Student: What is the target, and where does the binder sit?

Tutor: It is CGI121, a subunit of the EKC/KEOPS complex, from Palpitomonas bilix. The site is mostly helical and includes the target's C-terminal end. The structures and binding effects we discuss, however plausible, are computed rather than measured.

Student: Here is the target: MDTKFEFENFPKYTAMVALFNRVENCSELKEALRNGTLDVALIDPTLVGGSFHVHCAINKAIAAMSSGTMKTRSGHAEVLYALSGSRSIKEAFDRFGARNDSPALLAVLLSTSCSSWSDVLSLVRGDTVPLDHIGALRSKEQILEFFKICSREVAADGNIENAIVSRIACRDV

And the starting design, a three-helix minibinder of 69 residues: MPGLTKEEKEAFKEAMKKVKEEMEPEDDQELNILALNYFSKVIPLKKVELRLLKFEKEIFKEVKEEVDQ

The predicted pose of the binder on its target:
């Protein structure tokens, strides 16, 4: 259910990732983020292409943390920024951040956080589901529109995640 | 930071050439995105060790200049 991500070029860092469905308390979780009692990335999965997209976004956030080049105030905010492939931090938060009424939630906890993974799991009122369930919770149509993925990019192999990751990799080039 | 192997660099040059010929990207950002996506079909991006996520702007610029010659 929950998954540990490792990063070959950043061996000091790990991340815990879990997907929740039927979430009842996103508004309470967002308040905990706002007031500082919880330090975790809480992501609405609608625009998330899959676990590879998430892995690459965390890798990019860690690279920015490690090199002192973050554009946001925290590692978890940097993960949201990286997920979007956009240079607009506001757009990243608006489109990938959990909403007060989000019925599904992807949680990402960096190993640098002061919050514990057990605290995150105990606070979310919802069902943990396998990470590969992202495919059932995402909107392919909204992903194609948001990332501006053309049909020719995916016509041969249908690989939406590679198209997303290409945008993440090229954002700051 | 580790760079591309000789084989990877040649594959990326070929990807840029194909994208320029077939897709007519509007600017360098679009060229880079489409070329990397094409490249990923030859050299899969799924490895956690994503050399291209660590690409510095200068590597993309150098490859593009070589293709443009």
């Amino acid at each position: 259910m929950d998954t540990k991500f490792e990063f070959e070029n950043f061996p000091k860092y790990t991340a815990m990732v879990a997907l929740f469905n039927r979430v009842e308390n996103c508004s309470e979780l967002k308040e905990a983020l706002r007031n500082g009692t919880l330090d975790v990335a809480l992501i609405d999965p609608t625009l998330v292409g899959g676990s590879f997209h998430v892995h690459c976004a965390i890798n990019k956030a860690i690279a920015a943390m490690s090199s002192g080049t973050m554009k946001t105030r925290s590692g978890h905010a940097e993960v949201l920024y990286a997920l979007s492939g956009s240079r607009s931090i506001k757009e990243a938060f608006d489109r990938f951040g959990a909403r007060n009424d989000s019925p599904a939630l992807l949680a990402v906890l960096l190993s640098t956080s002061c919050s514990s993974w057990s605290d995150v799991l105990s606070l979310v009122r919802g069902d943990t589901v396998p990470l590969d369930h992202i495919g059932a919770l995402r909107s392919k149509e909204q992903i194609l529109e948001f990332f501006k993925i053309c049909s020719r990019e995916v016509a041969a192999d249908g690989n939406i995640e590679n198209a997303i990751v290409s945008r993440i990799a090229c954002r700051d080039v | 930071m580790p760079g591309l192997t000789k084989e990877e660099k040649e594959a990326f040059k070929e990807a840029m050439k194909k994208v320029k010929e077939e897709m007519e990207p509007e600017d360098d950002q679009e060229l880079n995105i489409l070329a990397l996506n094409y490249f990923s079909k030859v050299i899969p991006l799924k490895k956690v060790e994503l050399r291209l996520l660590k690409f510095e702007k200068e590597i993309f610029k150098e490859v593009k200049e070589e293709v443009d010659q």

Do the binder mutations F55Q and F60M reduce its hold on the target?

Tutor: Yes, the predicted hold is greatly reduced. In helix 3, Phe60 rests against target Cys170 and Val173, while Phe55 only grazes Val173. The variant has no reliable pose, so losing useful aromatic packing is just a possible cause. The start remains our working design.

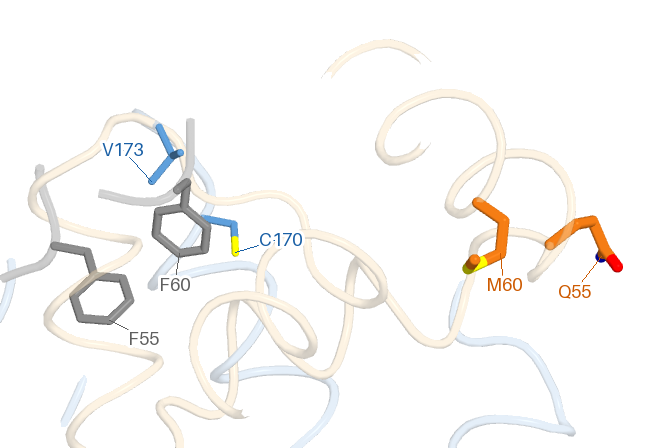
F55Q and F60M laid onto the earlier pose near target Cys170 and Val173, with old side chains gray, new ones orange and target residues blue. Throughout, dashed lines are the polar contacts of just the one model drawn; the text counts only contacts that most of the models share.

Student: Briefly: Q29H with L50F, and binding?

Tutor: Predicted to improve, so both are kept. In helix 2, Gln29 hydrogen-bonds to the backbone of target Cys170; His29 bonds to that of Val173 instead and lies against Arg171. In helix 3, Leu50 has no lasting contact, whereas Phe50 reaches target Asn9. Either ring may help by covering more surface.

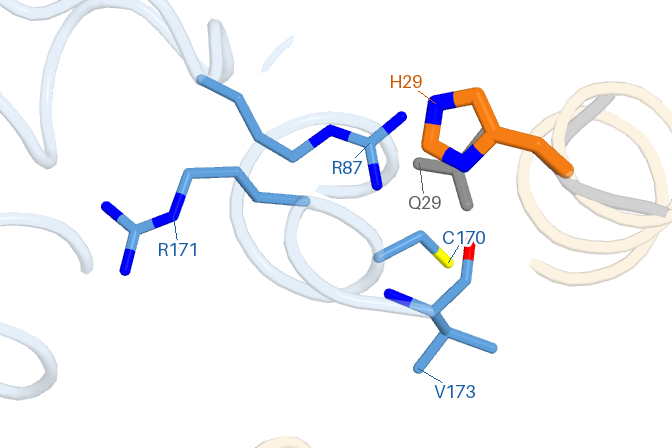
Q29H beside target Cys170, Arg171 and Val173.

Student: Are I33P and L53E bad news for binding?

Tutor: Yes, very bad news in the prediction, and both are dropped. Ile33 normally meets target Arg167 and Cys170, and Leu53 meets Asn59 and Lys60. The variant cannot be placed with confidence. Proline may disrupt helix 2, and glutamate may be costly to bury.

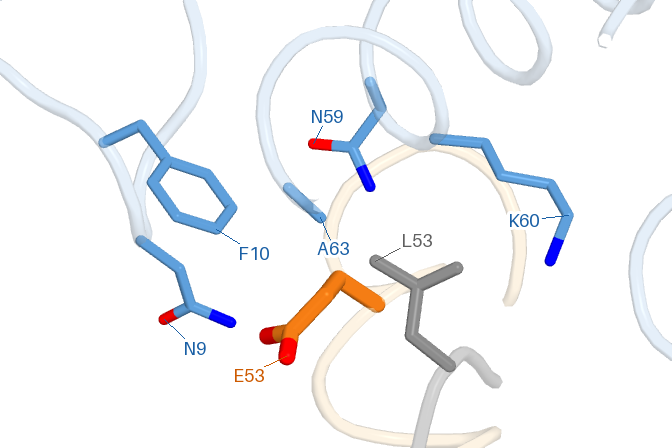
L53E near target Asn59, Lys60 and Ala63.

Student: After E49D and L52E, does the binder bind more or less avidly?

Tutor: Less avidly, the prediction suggests, so neither stays. In helix 3, Glu49 lies against target Phe52, His55 and Cys56, hydrogen-bonding to His55 and Asn59. The shorter Asp49 bonds to target Asn9 instead. Binder Leu52 touches target Ala169, which Glu52 no longer does. Either retreat from the target's helices could explain the loss.

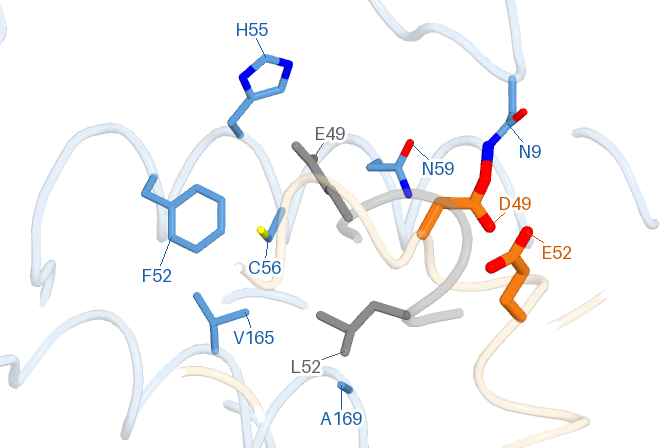
E49D and L52E with target Asn9, Phe52, His55 and Ala169.

Student: Do N37Q and L53Q make this a weaker binder?

Tutor: Yes, weaker as modelled, and the working design stands. Asn37 in helix 2 has hydrogen bonds with target Glu153 and Ser166; the longer Gln37 keeps its packing but loses those bonds. Gln53 only brushes target Phe10 and Asn59, giving up leucine's fit against Asn59 and Lys60. Both changes may contribute.

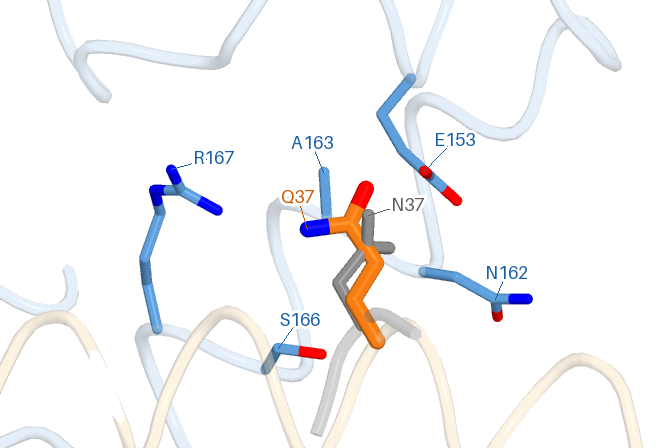
N37Q among target Glu153, Ala163 and Ser166.

Student: Does the E49I variant bind more tightly than the working design?

Tutor: Yes, it is predicted to bind far more tightly, and we keep it. Ile49 gives up the hydrogen bonds to target His55 and Asn59 and nestles against Phe52, Cys56 and Val165. This mutation comes alone, so it earns the credit. That patch is nonpolar, and burying a hydrocarbon there probably pays better than stripping water from a charge, even one that makes hydrogen bonds.

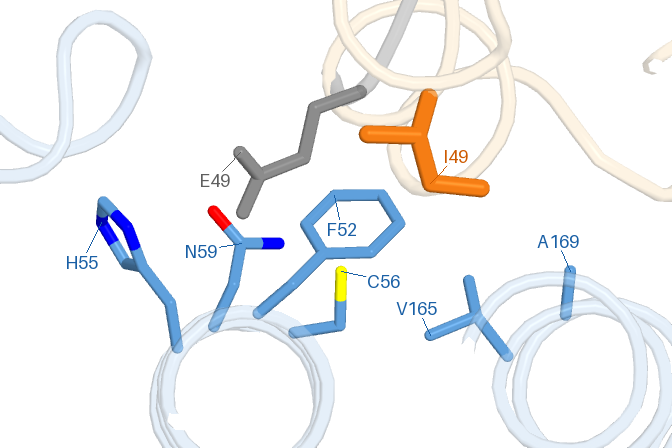
E49I with target Phe52, His55, Cys56, Asn59 and Val165.

Student: Do L53I and F60L loosen the binder's hold?

Tutor: Yes, the computed hold is reduced, so both are discarded. Leu53 now touches target Cys56, Asn59 and Ala169; Ile53 retains these and adds Lys60. Leu60 still reaches target Val173 but loses Cys170. The smaller side chain at 60, or isoleucine's branching close to the backbone, may fit less well.

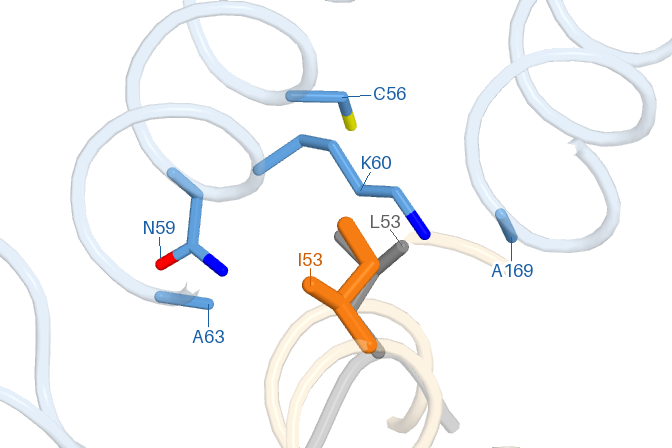
L53I beside target Cys56, Asn59, Lys60 and Ala169.

Student: What do N37T and Y38E do to binding?

Tutor: They improve it in the prediction and join the working design. Asn37 by now only leans on target Glu153, while Thr37 hydrogen-bonds to Glu153 and Ser166 and touches Ala163. Tyr38 has no stable partner, but Glu38 forms a salt bridge with target Arg152. A small hydroxyl and a complementary charge both seem suited to this polar region, though their shares cannot be separated.

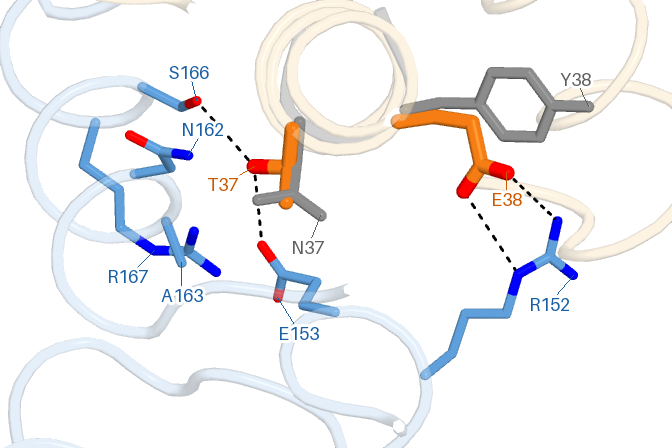
N37T and Y38E with target Arg152, Glu153, Ala163 and Ser166.

Student: Is I49V with E56D bad news for binding?

Tutor: Neither good nor bad: predicted binding is about the same, and the working design stays. Val49 keeps target Phe52 and Cys56 but loses Val165. Asp56, in helix 3, preserves glutamate's salt bridge to target Lys60, though it sits near the like charge of Asp172. Conserving each side chain's character appears to be enough here.

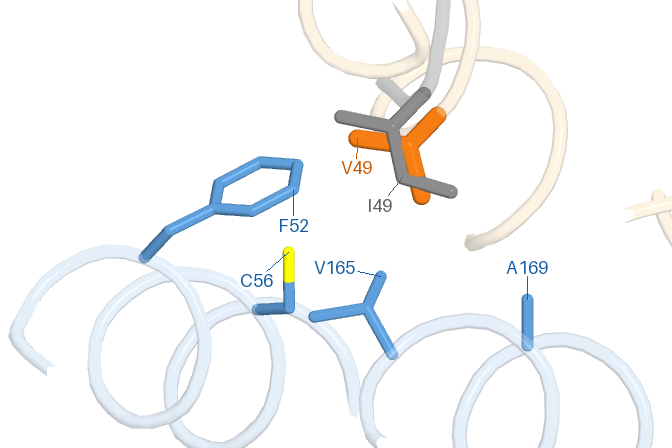
I49V near target Phe52, Cys56 and Val165.

Student: With L36Y and L53I, is binding more or less avid?

Tutor: Much less avid, by the prediction, so neither is kept. Leu36 in helix 2 touches target Ser166, and Tyr36 adds Ala169 and Cys170. Ile53 again adds target Lys60. Meanwhile, binder Thr37 loses its backbone hydrogen bond to Ser166 and its contact with Ala163. The bulky tyrosine may displace helix 2, although Ile53 is also suspect. Touching more residues need not mean fitting better.

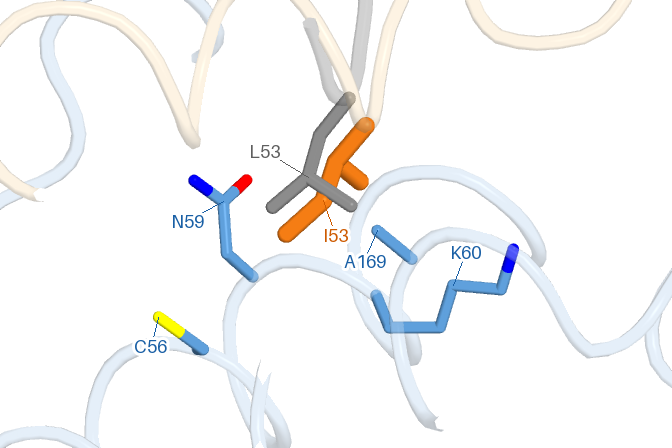
L53I with target Cys56, Asn59, Lys60 and Ala169.

Student: Do I49P and D68N weaken the binder?

Tutor: Yes, it is expected to be far weaker, and both are rejected. Pro49 loses isoleucine's contacts with target Phe52, Cys56 and Val165, and may distort helix 3. Binder position 68 makes no persistent contact in either form, so proline is the likelier cause.

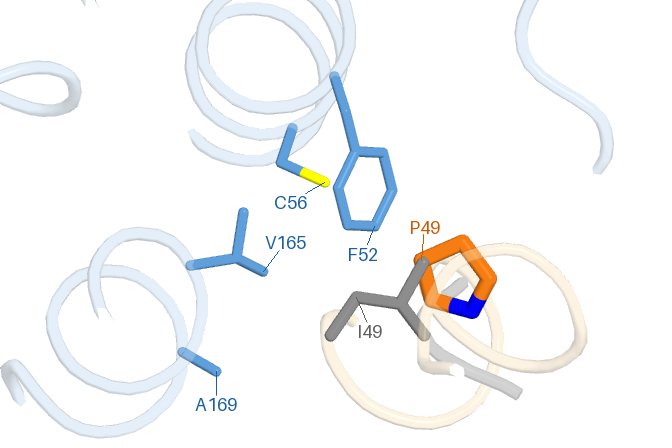
I49P beside target Phe52, Cys56 and Val165.

Student: Does the variant with F12L and L53M bind more tightly than the working design?

Tutor: Yes, more tightly as computed, and both carry forward. Met53 keeps target Cys56 and Ala169 and trades Asn59 for Lys60. Its flexible, unbranched, nonpolar chain may settle better there. Position 12 in helix 1 has no steady contact before or after, but an indirect contribution remains possible.

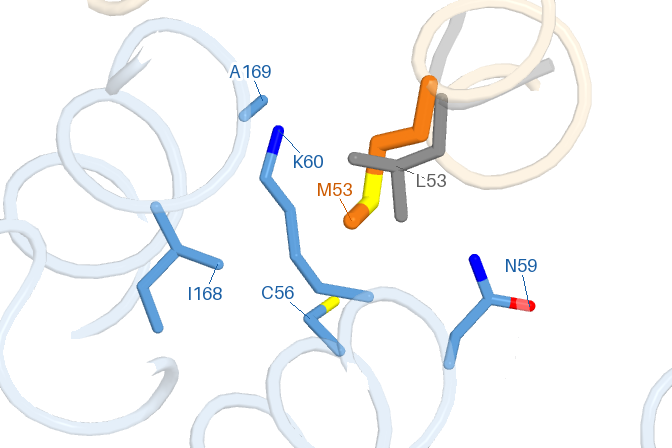
L53M among target Cys56, Asn59, Lys60 and Ala169.

Student: Do T37L and V67I reduce the hold on the target?

Tutor: Yes, the modelled hold is reduced, so we leave them out. Leu37 lies against target Glu153, Asn162 and Ala163 but lacks threonine's hydrogen bonds to Glu153 and Ser166. That probably matters more than the change at 67, near the end of helix 3, where neither residue engages the target.

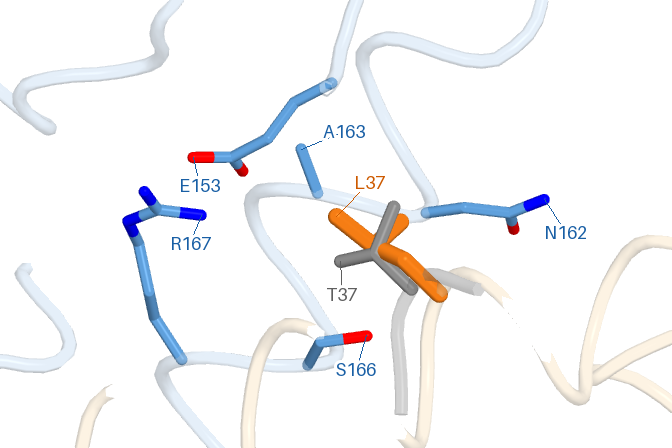
T37L with target Glu153, Asn162, Ala163 and Ser166.

Student: Briefly: F50I with K57L, and binding?

Tutor: Severely impaired in the prediction; neither is adopted. Phe50 now covers target His55, Cys56 and Asn59, with a backbone hydrogen bond to Asn9. Ile50 touches only Glu8 and Asn59. Further along helix 3, Leu57 retains lysine's contact with target Val173 and adds Ala169. Losing the broad ring is a plausible cause, but it is not isolated.

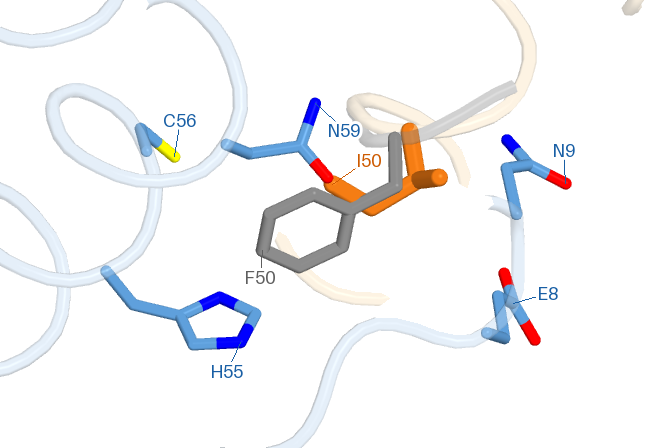
F50I near target Glu8, Asn9, His55, Cys56 and Asn59.

Student: Are K46Y and R51P bad news for binding?

Tutor: No, neither good nor bad: computed binding hardly changes, and the working design stands. Tyr46 rests on target Phe52 as Lys46 does, and position 51 only skims target Glu8 and Asn9 either way. The contacts do not explain why helix 3 tolerates this proline.

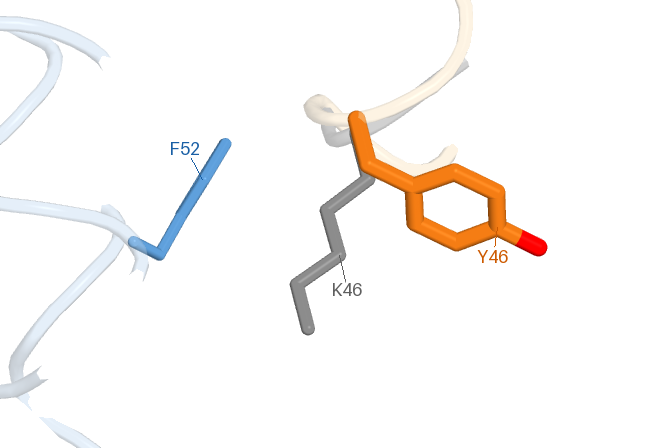
K46Y beside target Phe52.

Student: Which design is best overall?

Tutor: The one carrying F12L, Q29H, N37T, Y38E, E49I, L50F and L53M. It is predicted to bind far better than the start, with a confidently modelled interface: MPGLTKEEKEALKEAMKKVKEEMEPEDDHELNILALTEFSKVIPLKKVIFRLMKFEKEIFKEVKEEVDQ

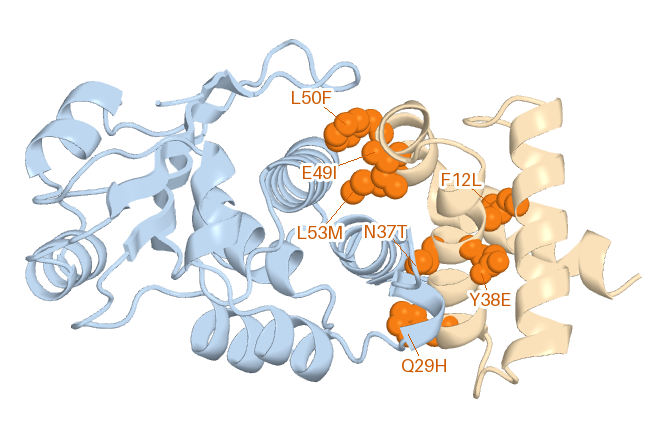
The whole final complex, with the target pale blue, the binder pale orange and side chains that differ from the start as orange spheres.

Student: So what does this target want from a binder?

Tutor: The predictions favor a nonpolar face on helix 3. The clearest evidence is for isoleucine at 49, against target Phe52, Cys56 and Val165, with valine apparently tolerated. Paired mutations suggest phenylalanine at 50 and 60 and methionine at 53. On helix 2, they favor threonine at 37 bonding to target Glu153 and Ser166, glutamate at 38 facing Arg152, and histidine at 29 by the target's C-terminus.

With the same caution about pairs, the predictions argue against proline at binder positions 33 or 49, tyrosine at 36, glutamine or leucine at 37, polar residues or isoleucine at 53, and removing the rings at 50 or 60.